The site on this MarR-family transcriptional regulator from Bacillota posed a mixed chemical problem. Its helices set nonpolar side chains among acidic and basic ones, so an antibody Fv had to cover greasy surface while accommodating the charges around it.

Target sequence: MNKYRNYIIGYISRTRKKAQRFLERELKNHGLEELIPSHGSILSVLYENGGKLTMKEIADLIRRDKSTVTALANKLVKLGYIEKQKCEEDKRITYIVLTEKGKSIKNKFDLISKNLIDTAYKGFTEEEEDMLAKLLNKLNQNFSQK

Starting Fv: VH: QVQLQESGPGLVKPSETLSLTCTVSGGSITSFLFYSGWIRQPPGKGLEWIGSINYNGRTYYNPSLKSRVTISVDTSKNQFSLKMNSMTAADTAVYYCARAQLYFDGDFLSLRGLLMAYWGQGTLVTVSS VL: QSALTQPPSVSGAPGQRVAISCTGSSANIGFDHGVHWYQQLPRTAPKLLIYGNNRRPSGVPDRFSGSQSGTSASLVITGLQPEDEADYFCQSEDLDLKATVFGTGTKVTVL

The two are predicted to dock like this:
Amino acid sequence: MNKYRNYIIGYISRTRKKAQRFLERELKNHGLEELIPSHGSILSVLYENGGKLTMKEIADLIRRDKSTVTALANKLVKLGYIEKQKCEEDKRITYIVLTEKGKSIKNKFDLISKNLIDTAYKGFTEEEEDMLAKLLNKLNQNFSQK
Amino acid sequence: QVQLQESGPGLVKPSETLSLTCTVSGGSITSFLFYSGWIRQPPGKGLEWIGSINYNGRTYYNPSLKSRVTISVDTSKNQFSLKMNSMTAADTAVYYCARAQLYFDGDFLSLRGLLMAYWGQGTLVTVSS
Amino acid sequence: QSALTQPPSVSGAPGQRVAISCTGSSANIGFDHGVHWYQQLPRTAPKLLIYGNNRRPSGVPDRFSGSQSGTSASLVITGLQPEDEADYFCQSEDLDLKATVFGTGTKVTVL
Repeated sequence: MNKYRNYIIGYISRTRKKAQRFLERELKNHGLEELIPSHGSILSVLYENGGKLTMKEIADLIRRDKSTVTALANKLVKLGYIEKQKCEEDKRITYIVLTEKGKSIKNKFDLISKNLIDTAYKGFTEEEEDMLAKLLNKLNQNFSQK
Repeated sequence: QVQLQESGPGLVKPSETLSLTCTVSGGSITSFLFYSGWIRQPPGKGLEWIGSINYNGRTYYNPSLKSRVTISVDTSKNQFSLKMNSMTAADTAVYYCARAQLYFDGDFLSLRGLLMAYWGQGTLVTVSS
Repeated sequence: QSALTQPPSVSGAPGQRVAISCTGSSANIGFDHGVHWYQQLPRTAPKLLIYGNNRRPSGVPDRFSGSQSGTSASLVITGLQPEDEADYFCQSEDLDLKATVFGTGTKVTVL
């Protein structure tokens, strides 16, 4: 019988917190300590979309309201990773564009992302990875009851 | 702006191997958020996922096709390819390459599953004697 | 035998509301990594219409909306237009198959 049955929600909560702290340490180790994970989301979608997106497109891609994206983008502008550009044809449209500094750190984010997943699955077999996903799904569905 | 273009033969003889290539422009095939995938559609029928390859080279295949499918990348040319062995008339279809994307639900730790964000125009492959 | 089942066709007059169901299981739609919808106009490639159950990409009219509940998803078109006549496919990941799965497809006819 599982001795630790009552702790399962605590384990999930602590696991997410440890993953977040790991990501923060990785950012620091790569000289990016001024950034938070939500900044990483903005930079990542820019890297994948040619380095240029509107504020609205970013908000859609990272699932955040426009005011939150604006605040995050303003910090990234201040740090020099992105800049704002007005559309020449329609001045109502503002593009968010990667700077050379912003482009230069792409490999660091790719490495940080790989390190996060590799750390999570260290010592797992392929069968264990699959079973973990199934068990987490089963647990998650128990809280979606009508 | 990401664009995908399929290239390869439009006619394949029964029992031979189909070989298709997808050239990606406007985006890297090795990016963390993206998988490179192949989907097919027999004439007048629905969409069937063939398989995908992710940023670290791990491949995922439709179980019904797995024994005869290989997907690979050529990162130097920003291309990915499909090989499908032992073609039959049932494999006649339009073959699409697609760029599948993970998307965020909030922050970098909150990724959700794959959507086919970009599609090639498709290439008809006919399997005929 | 498709993992995601859609009605073969639905129809409506211009201005009407139509709904397209996508019925799955706990291993796919219930897994909730997002249900995506694609519009396929005749002789063209599919185009992303809705992603993550209910999100519209830029450029998709607000008359298109999506939802997910339990193991099913729905695409709704309000104010039906002649240009909406197309095939529509849902998509989800399937945990048991370890595969991307598409729905059987629904032809929308504008009367």

All structures and binding outcomes here came from computation, and none was measured. H: and L: mark the antibody's heavy and light chains, numbered sequentially along each chain, and unprefixed residues belong to the target.

At the start, CDR-H3 made much of the contact, with H:F108 and H:L109 against L23 and nearby residues, H:D105 paired with R63, and H:D107 paired with R16. Each candidate was built on the incumbent, the best design so far, and compared with it.

The first candidate changed F to R at position H:32 and D to N at position H:107. Predicted binding was much weaker. The phenylalanine in CDR-H1 had rested on S113, and the aspartate had touched P37 besides pairing with R16. The variant had no reliable pose, so lost charge pairing was only one possible cause.

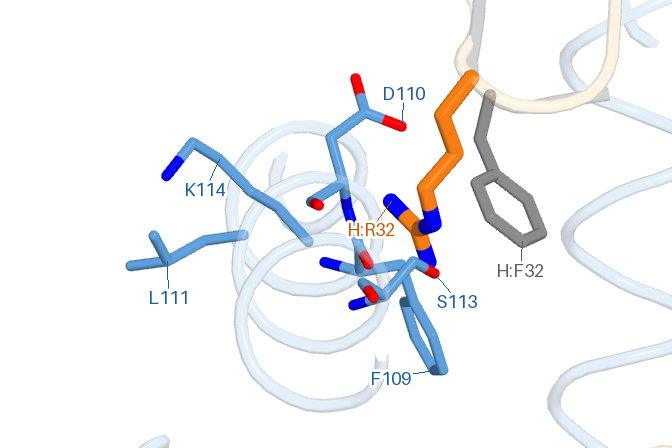
F to R at H:32 near D110, S113 and K114, with the variant laid onto the earlier pose (old side chain gray, new orange, target blue). Dashes in these pictures mark polar contacts in a single prediction; some don't hold up in repeat predictions, and the text doesn't count them.

With S to T at position H:31 and F to G at position H:32, the variant's computed binding paralleled the incumbent's. Neither residue at H:31 held a steady contact, and glycine only grazed D110. However, H:L33 moved against S113 and K114, and H:N56 hydrogen-bonded to D118, perhaps compensating for the missing ring. The incumbent stayed.

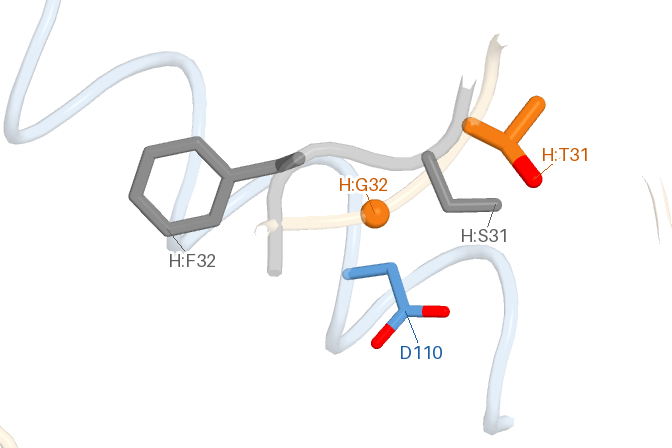
S to T at H:31 and F to G at H:32 near D110, with the old binder laid onto the new pose.

Changing L to P at position H:33 and F to K at position L:31 kept the modelled interaction at about the incumbent's strength. Proline gave up a marginal contact with E48, while lysine lay against N137 as the CDR-L1 ring had, suggesting that this contact needed no aromatic. The salt bridge to R16 disappeared and H:R58 gained one to D130. Neither mutation was kept.

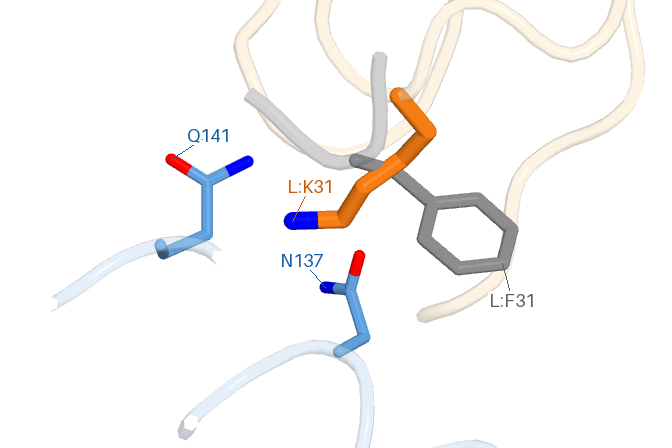
F to K at L:31 beside N137 and Q141.

After F to W at position H:32 and F to W at position H:108, binding was predicted to be stronger. H:W32 retained S113 and added D110. H:F108 had touched L23 and G40, whereas tryptophan also reached L27, P37, F109 and I112, made a backbone hydrogen bond with P37, and hydrogen-bonded to S113. An indole offers a broad nonpolar face and an NH donor, which plausibly suited this greasy pocket with a polar edge. The pair shared the credit and entered the incumbent.

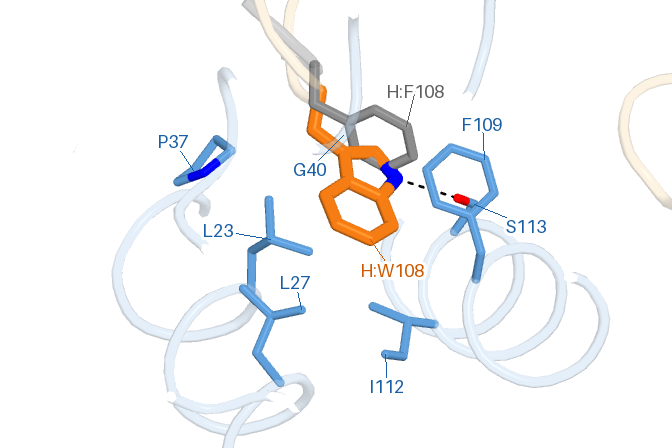
F to W at H:108 among L23, L27, P37, G40, F109, I112 and S113.

The candidate with D to E at position H:105 and W to V at position H:108 underperformed the incumbent in predicted binding. Glutamate preserved the salt bridge to R63, but valine retained only P37 from the tryptophan's pocket, and H:L109 lost L116. An underfilled pocket seemed the likelier cause, despite new contacts with E48.

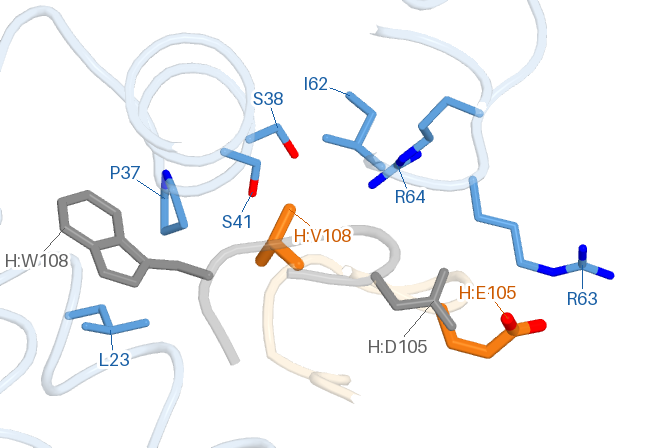
D to E at H:105 and W to V at H:108, with L23, P37, S41 and R63.

With G to N at position H:106 and L to Q at position L:95, the computed interaction held roughly the incumbent's strength. Asparagine merely brushed S41, to which the glycine backbone had hydrogen-bonded. In CDR-L3, glutamine kept K134 and traded the leucine's contacts with A133 and N137 for a hydrogen bond to D130. The pose shifted, gains and losses apparently cancelled, and the incumbent remained.

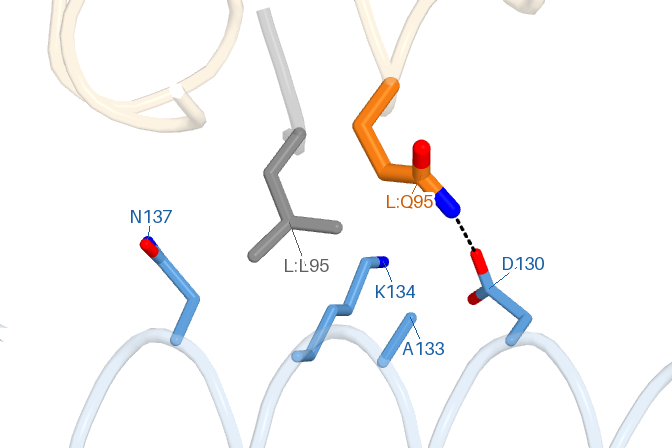
L to Q at L:95 near D130, A133, K134 and N137.

Predicted binding after D to Y at position H:107 and G to K at position L:52 was far weaker. The aspartate had engaged R16, P37 and S41, and the glycine backbone had hydrogen-bonded to R63. No dependable pose emerged. Tyrosine removed a charge complementary to R16 and lysine added a positive one near R63, so either could have contributed.

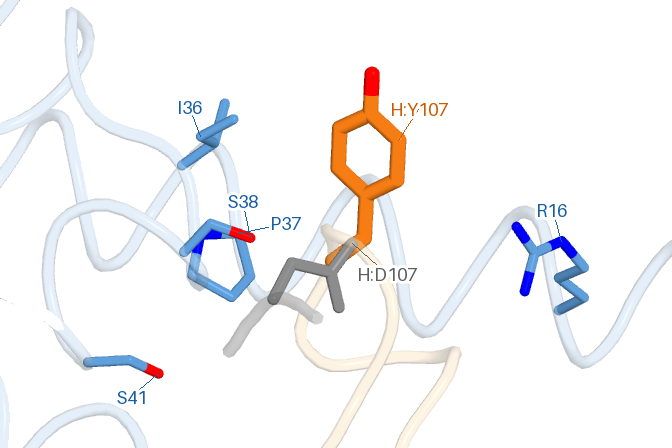
D to Y at H:107 near R16, P37 and S41.

With N to S at position H:56 and R to V at position L:55, modelled binding outperformed the incumbent's. H:56, in CDR-H2, lost only a faint contact with K114. In CDR-L2, arginine had hydrogen-bonded to the L61 backbone but crowded the like-charged R63. Valine kept nonpolar contact with L61 without that repulsion, a plausible benefit. The pose also shifted, bringing H:F104 against E48 with a backbone hydrogen bond. Both mutations were carried forward.

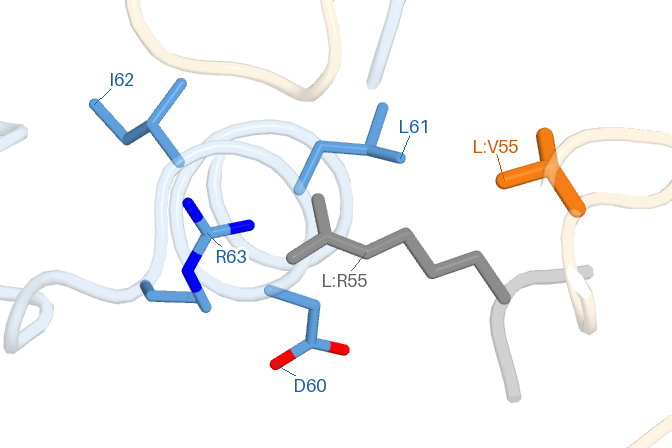
R to V at L:55 beside L61 and R63.

Changing Y to F at position H:55 and G to N at position H:106 cost the predicted interaction much of its strength. H:55 lost K114, while asparagine hydrogen-bonded to R64, leaving the glycine's loose fit among S41, V45, L61 and I62. In the shifted pose, H:W32 lost K114 and I117, H:F104 lost its hydrogen bond, and H:R112 approached the like-charged R63. Asparagine had been tolerated earlier, so its effect may have depended on the surrounding mutations.

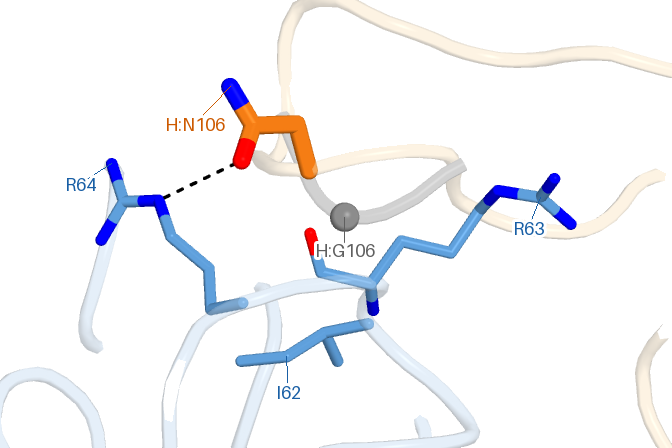
G to N at H:106 near I62, R63 and R64, with the old binder laid onto the new pose.

After W to A at position H:108 and D to W at position L:96, computed binding was much weaker. Alanine touched only P37, and the Fv adopted a different pose. L:96, previously without a steady contact, now reached K134, but that apparently could not repay the emptied pocket.

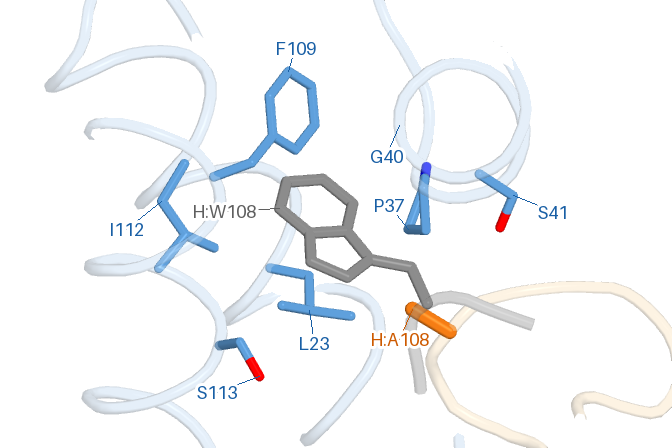
W to A at H:108 among L23, P37, G40, F109, I112 and S113.

The variant with R to Q at position H:58 and D to E at position H:107 fell below the incumbent in predicted binding. Neutral glutamine lost the CDR-H2 salt bridge to E126, while glutamate still paired with R16. H:W32 also exchanged I117 for D110. The missing bridge or the longer acid could have been responsible.

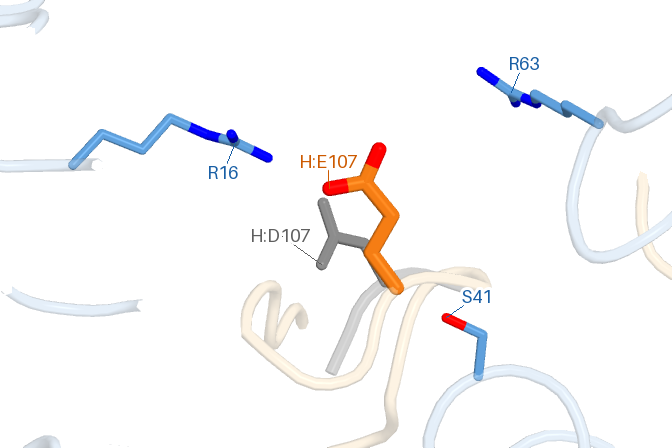
D to E at H:107 with R16, S41 and R63.

With Y to R at position L:51 and K to G at position L:98, the modelled interaction lost strength against the incumbent. The framework tyrosine had skimmed E48 and N49, whereas arginine skimmed L61. Glycine removed the salt bridge to D130, a likely cost, although contacts with I117, K114 and L61 also vanished elsewhere.

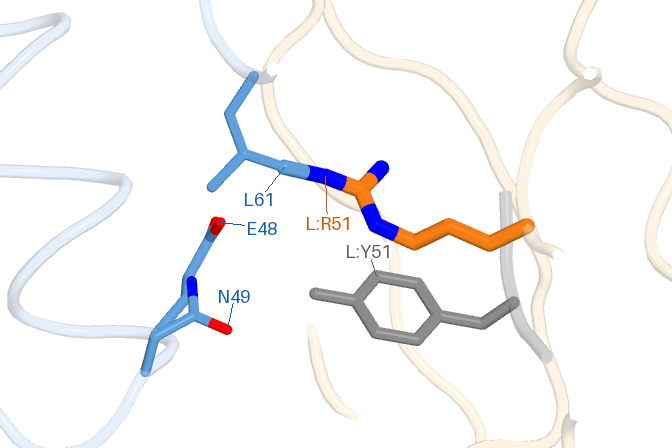
Y to R at L:51 near E48, N49 and L61.

Binding after G to S at position H:106 and A to G at position L:27 was predicted to be far weaker. Serine made a backbone hydrogen bond to S41, and L:27 remained in slight contact with N137. H:F104 lost E48, but H:D107 and H:W108 gained hydrogen bonds, so the contacts did not explain so large a drop.

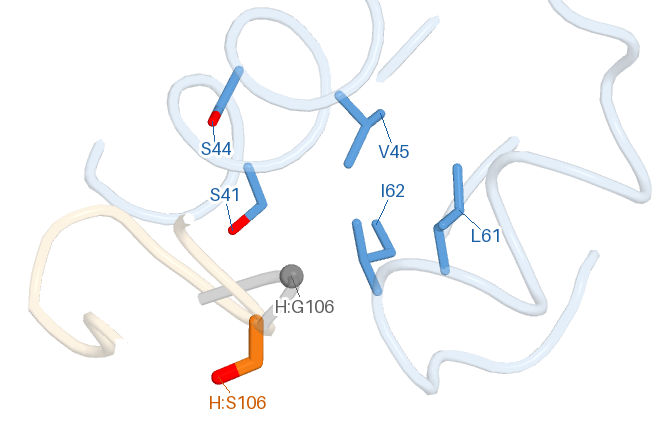
G to S at H:106 among S41, S44, V45, L61 and I62.

The candidate carrying F to K at position H:104 and L to Q at position H:109 fell far short of the incumbent's computed binding. Lysine formed a salt bridge to D110 but abandoned the ring's contacts with S44, E48, F109 and S113. Glutamine kept L23 and L116 while losing R16, A19 and Q20, and H:D107 separated from R16. These polar replacements probably sacrificed more packing than the new charge pair could offset.

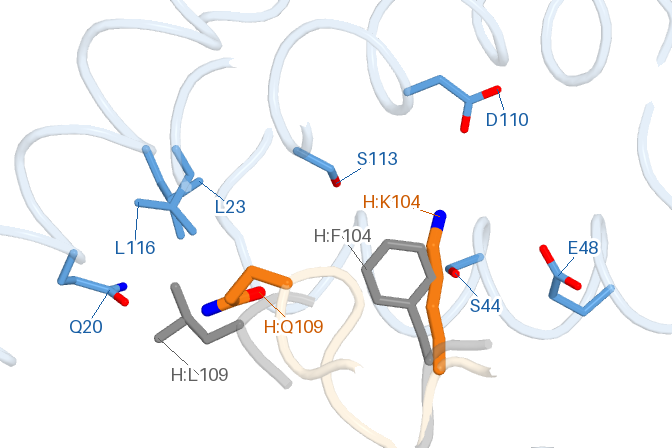
F to K at H:104 and L to Q at H:109, with Q20, L23, S44, E48, D110, S113 and L116.

Changing W to I at position H:108 and L to D at position L:95 sharply weakened the predicted interaction. No trustworthy pose remained. Isoleucine lacked the indole's reach and hydrogen-bond donor, and aspartate put a charge where leucine had covered A133, K134 and N137. Their effects could not be separated.

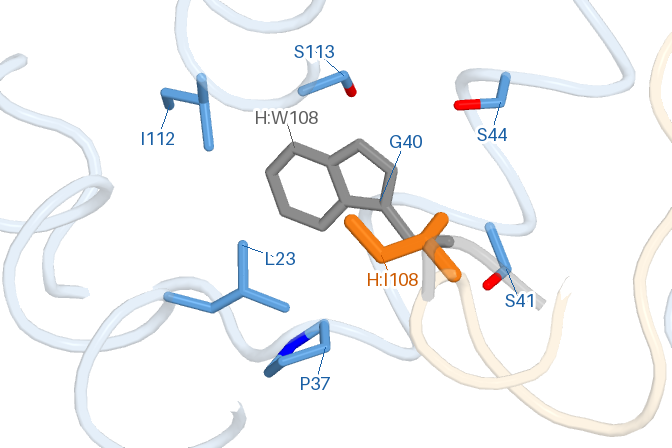
W to I at H:108 near L23, P37, G40, I112 and S113.

After Y to W at position H:103 and D to G at position H:107, modelled binding was much weaker. Both aromatics at H:103 only brushed E48. Glycine lost the R16 salt bridge and lay loosely near S41, L61 and I62. Losing the charge, or loosening CDR-H3, seemed the likelier explanation.

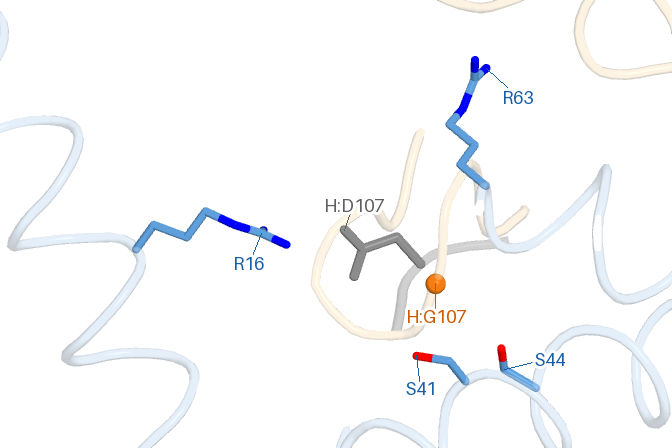
D to G at H:107 near R16, S41, S44 and R63.

With Y to F at position H:55 and M to I at position H:116, the variant outperformed the incumbent in predicted binding. Phenylalanine lay against K114 as tyrosine had, so the hydroxyl appeared dispensable. Neither residue at H:116, in CDR-H3, held a steady target contact, and the contacts left the gain unexplained. The same H:55 mutation had accompanied a large loss earlier, which pointed to the importance of its partner. Both mutations were kept.

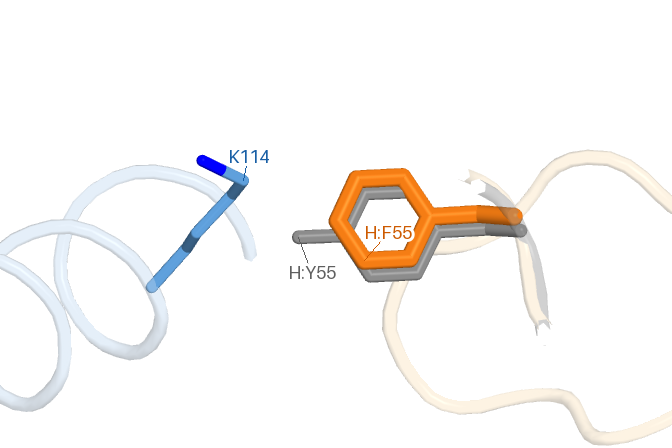
Y to F at H:55 beside K114.

That candidate was the best overall, with a confidently modelled interface and predicted binding far stronger than at the start. It carried H:W32, H:F55, H:S56, H:W108, H:I116 and L:V55.

Final Fv: VH: QVQLQESGPGLVKPSETLSLTCTVSGGSITSWLFYSGWIRQPPGKGLEWIGSINFSGRTYYNPSLKSRVTISVDTSKNQFSLKMNSMTAADTAVYYCARAQLYFDGDWLSLRGLLIAYWGQGTLVTVSS VL: QSALTQPPSVSGAPGQRVAISCTGSSANIGFDHGVHWYQQLPRTAPKLLIYGNNVRPSGVPDRFSGSQSGTSASLVITGLQPEDEADYFCQSEDLDLKATVFGTGTKVTVL

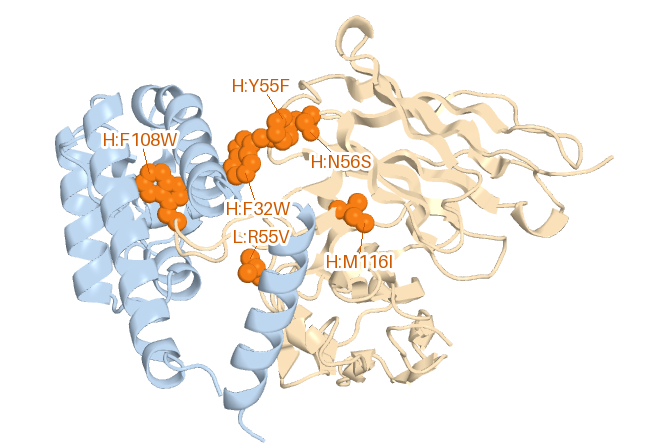
The final complex, with the target pale blue, the binder pale orange and side chains differing from the start as orange spheres.

Mutations always came in pairs, so preferences at single positions remained inferences. The predictions favored an interface centered on CDR-H3, with tryptophan at H:108 filling the pocket of L23, L27, P37, F109 and I112 and hydrogen-bonding to S113. Around it they favored an aromatic at H:104 against S44 and E48, leucine at H:109 against L23 and L116, aspartate at H:107 facing R16, and glycine as the safest choice at H:106.

At the rim, they favored aromatics at H:32 and H:55 near K114, a small nonpolar residue at L:55 against L61, and basic residues at H:58 and L:98 facing E126 and D130. They disfavored smaller side chains at H:108, polar replacements at H:104 and H:109 together, removal of the acid at H:107, and positive charge close to R63.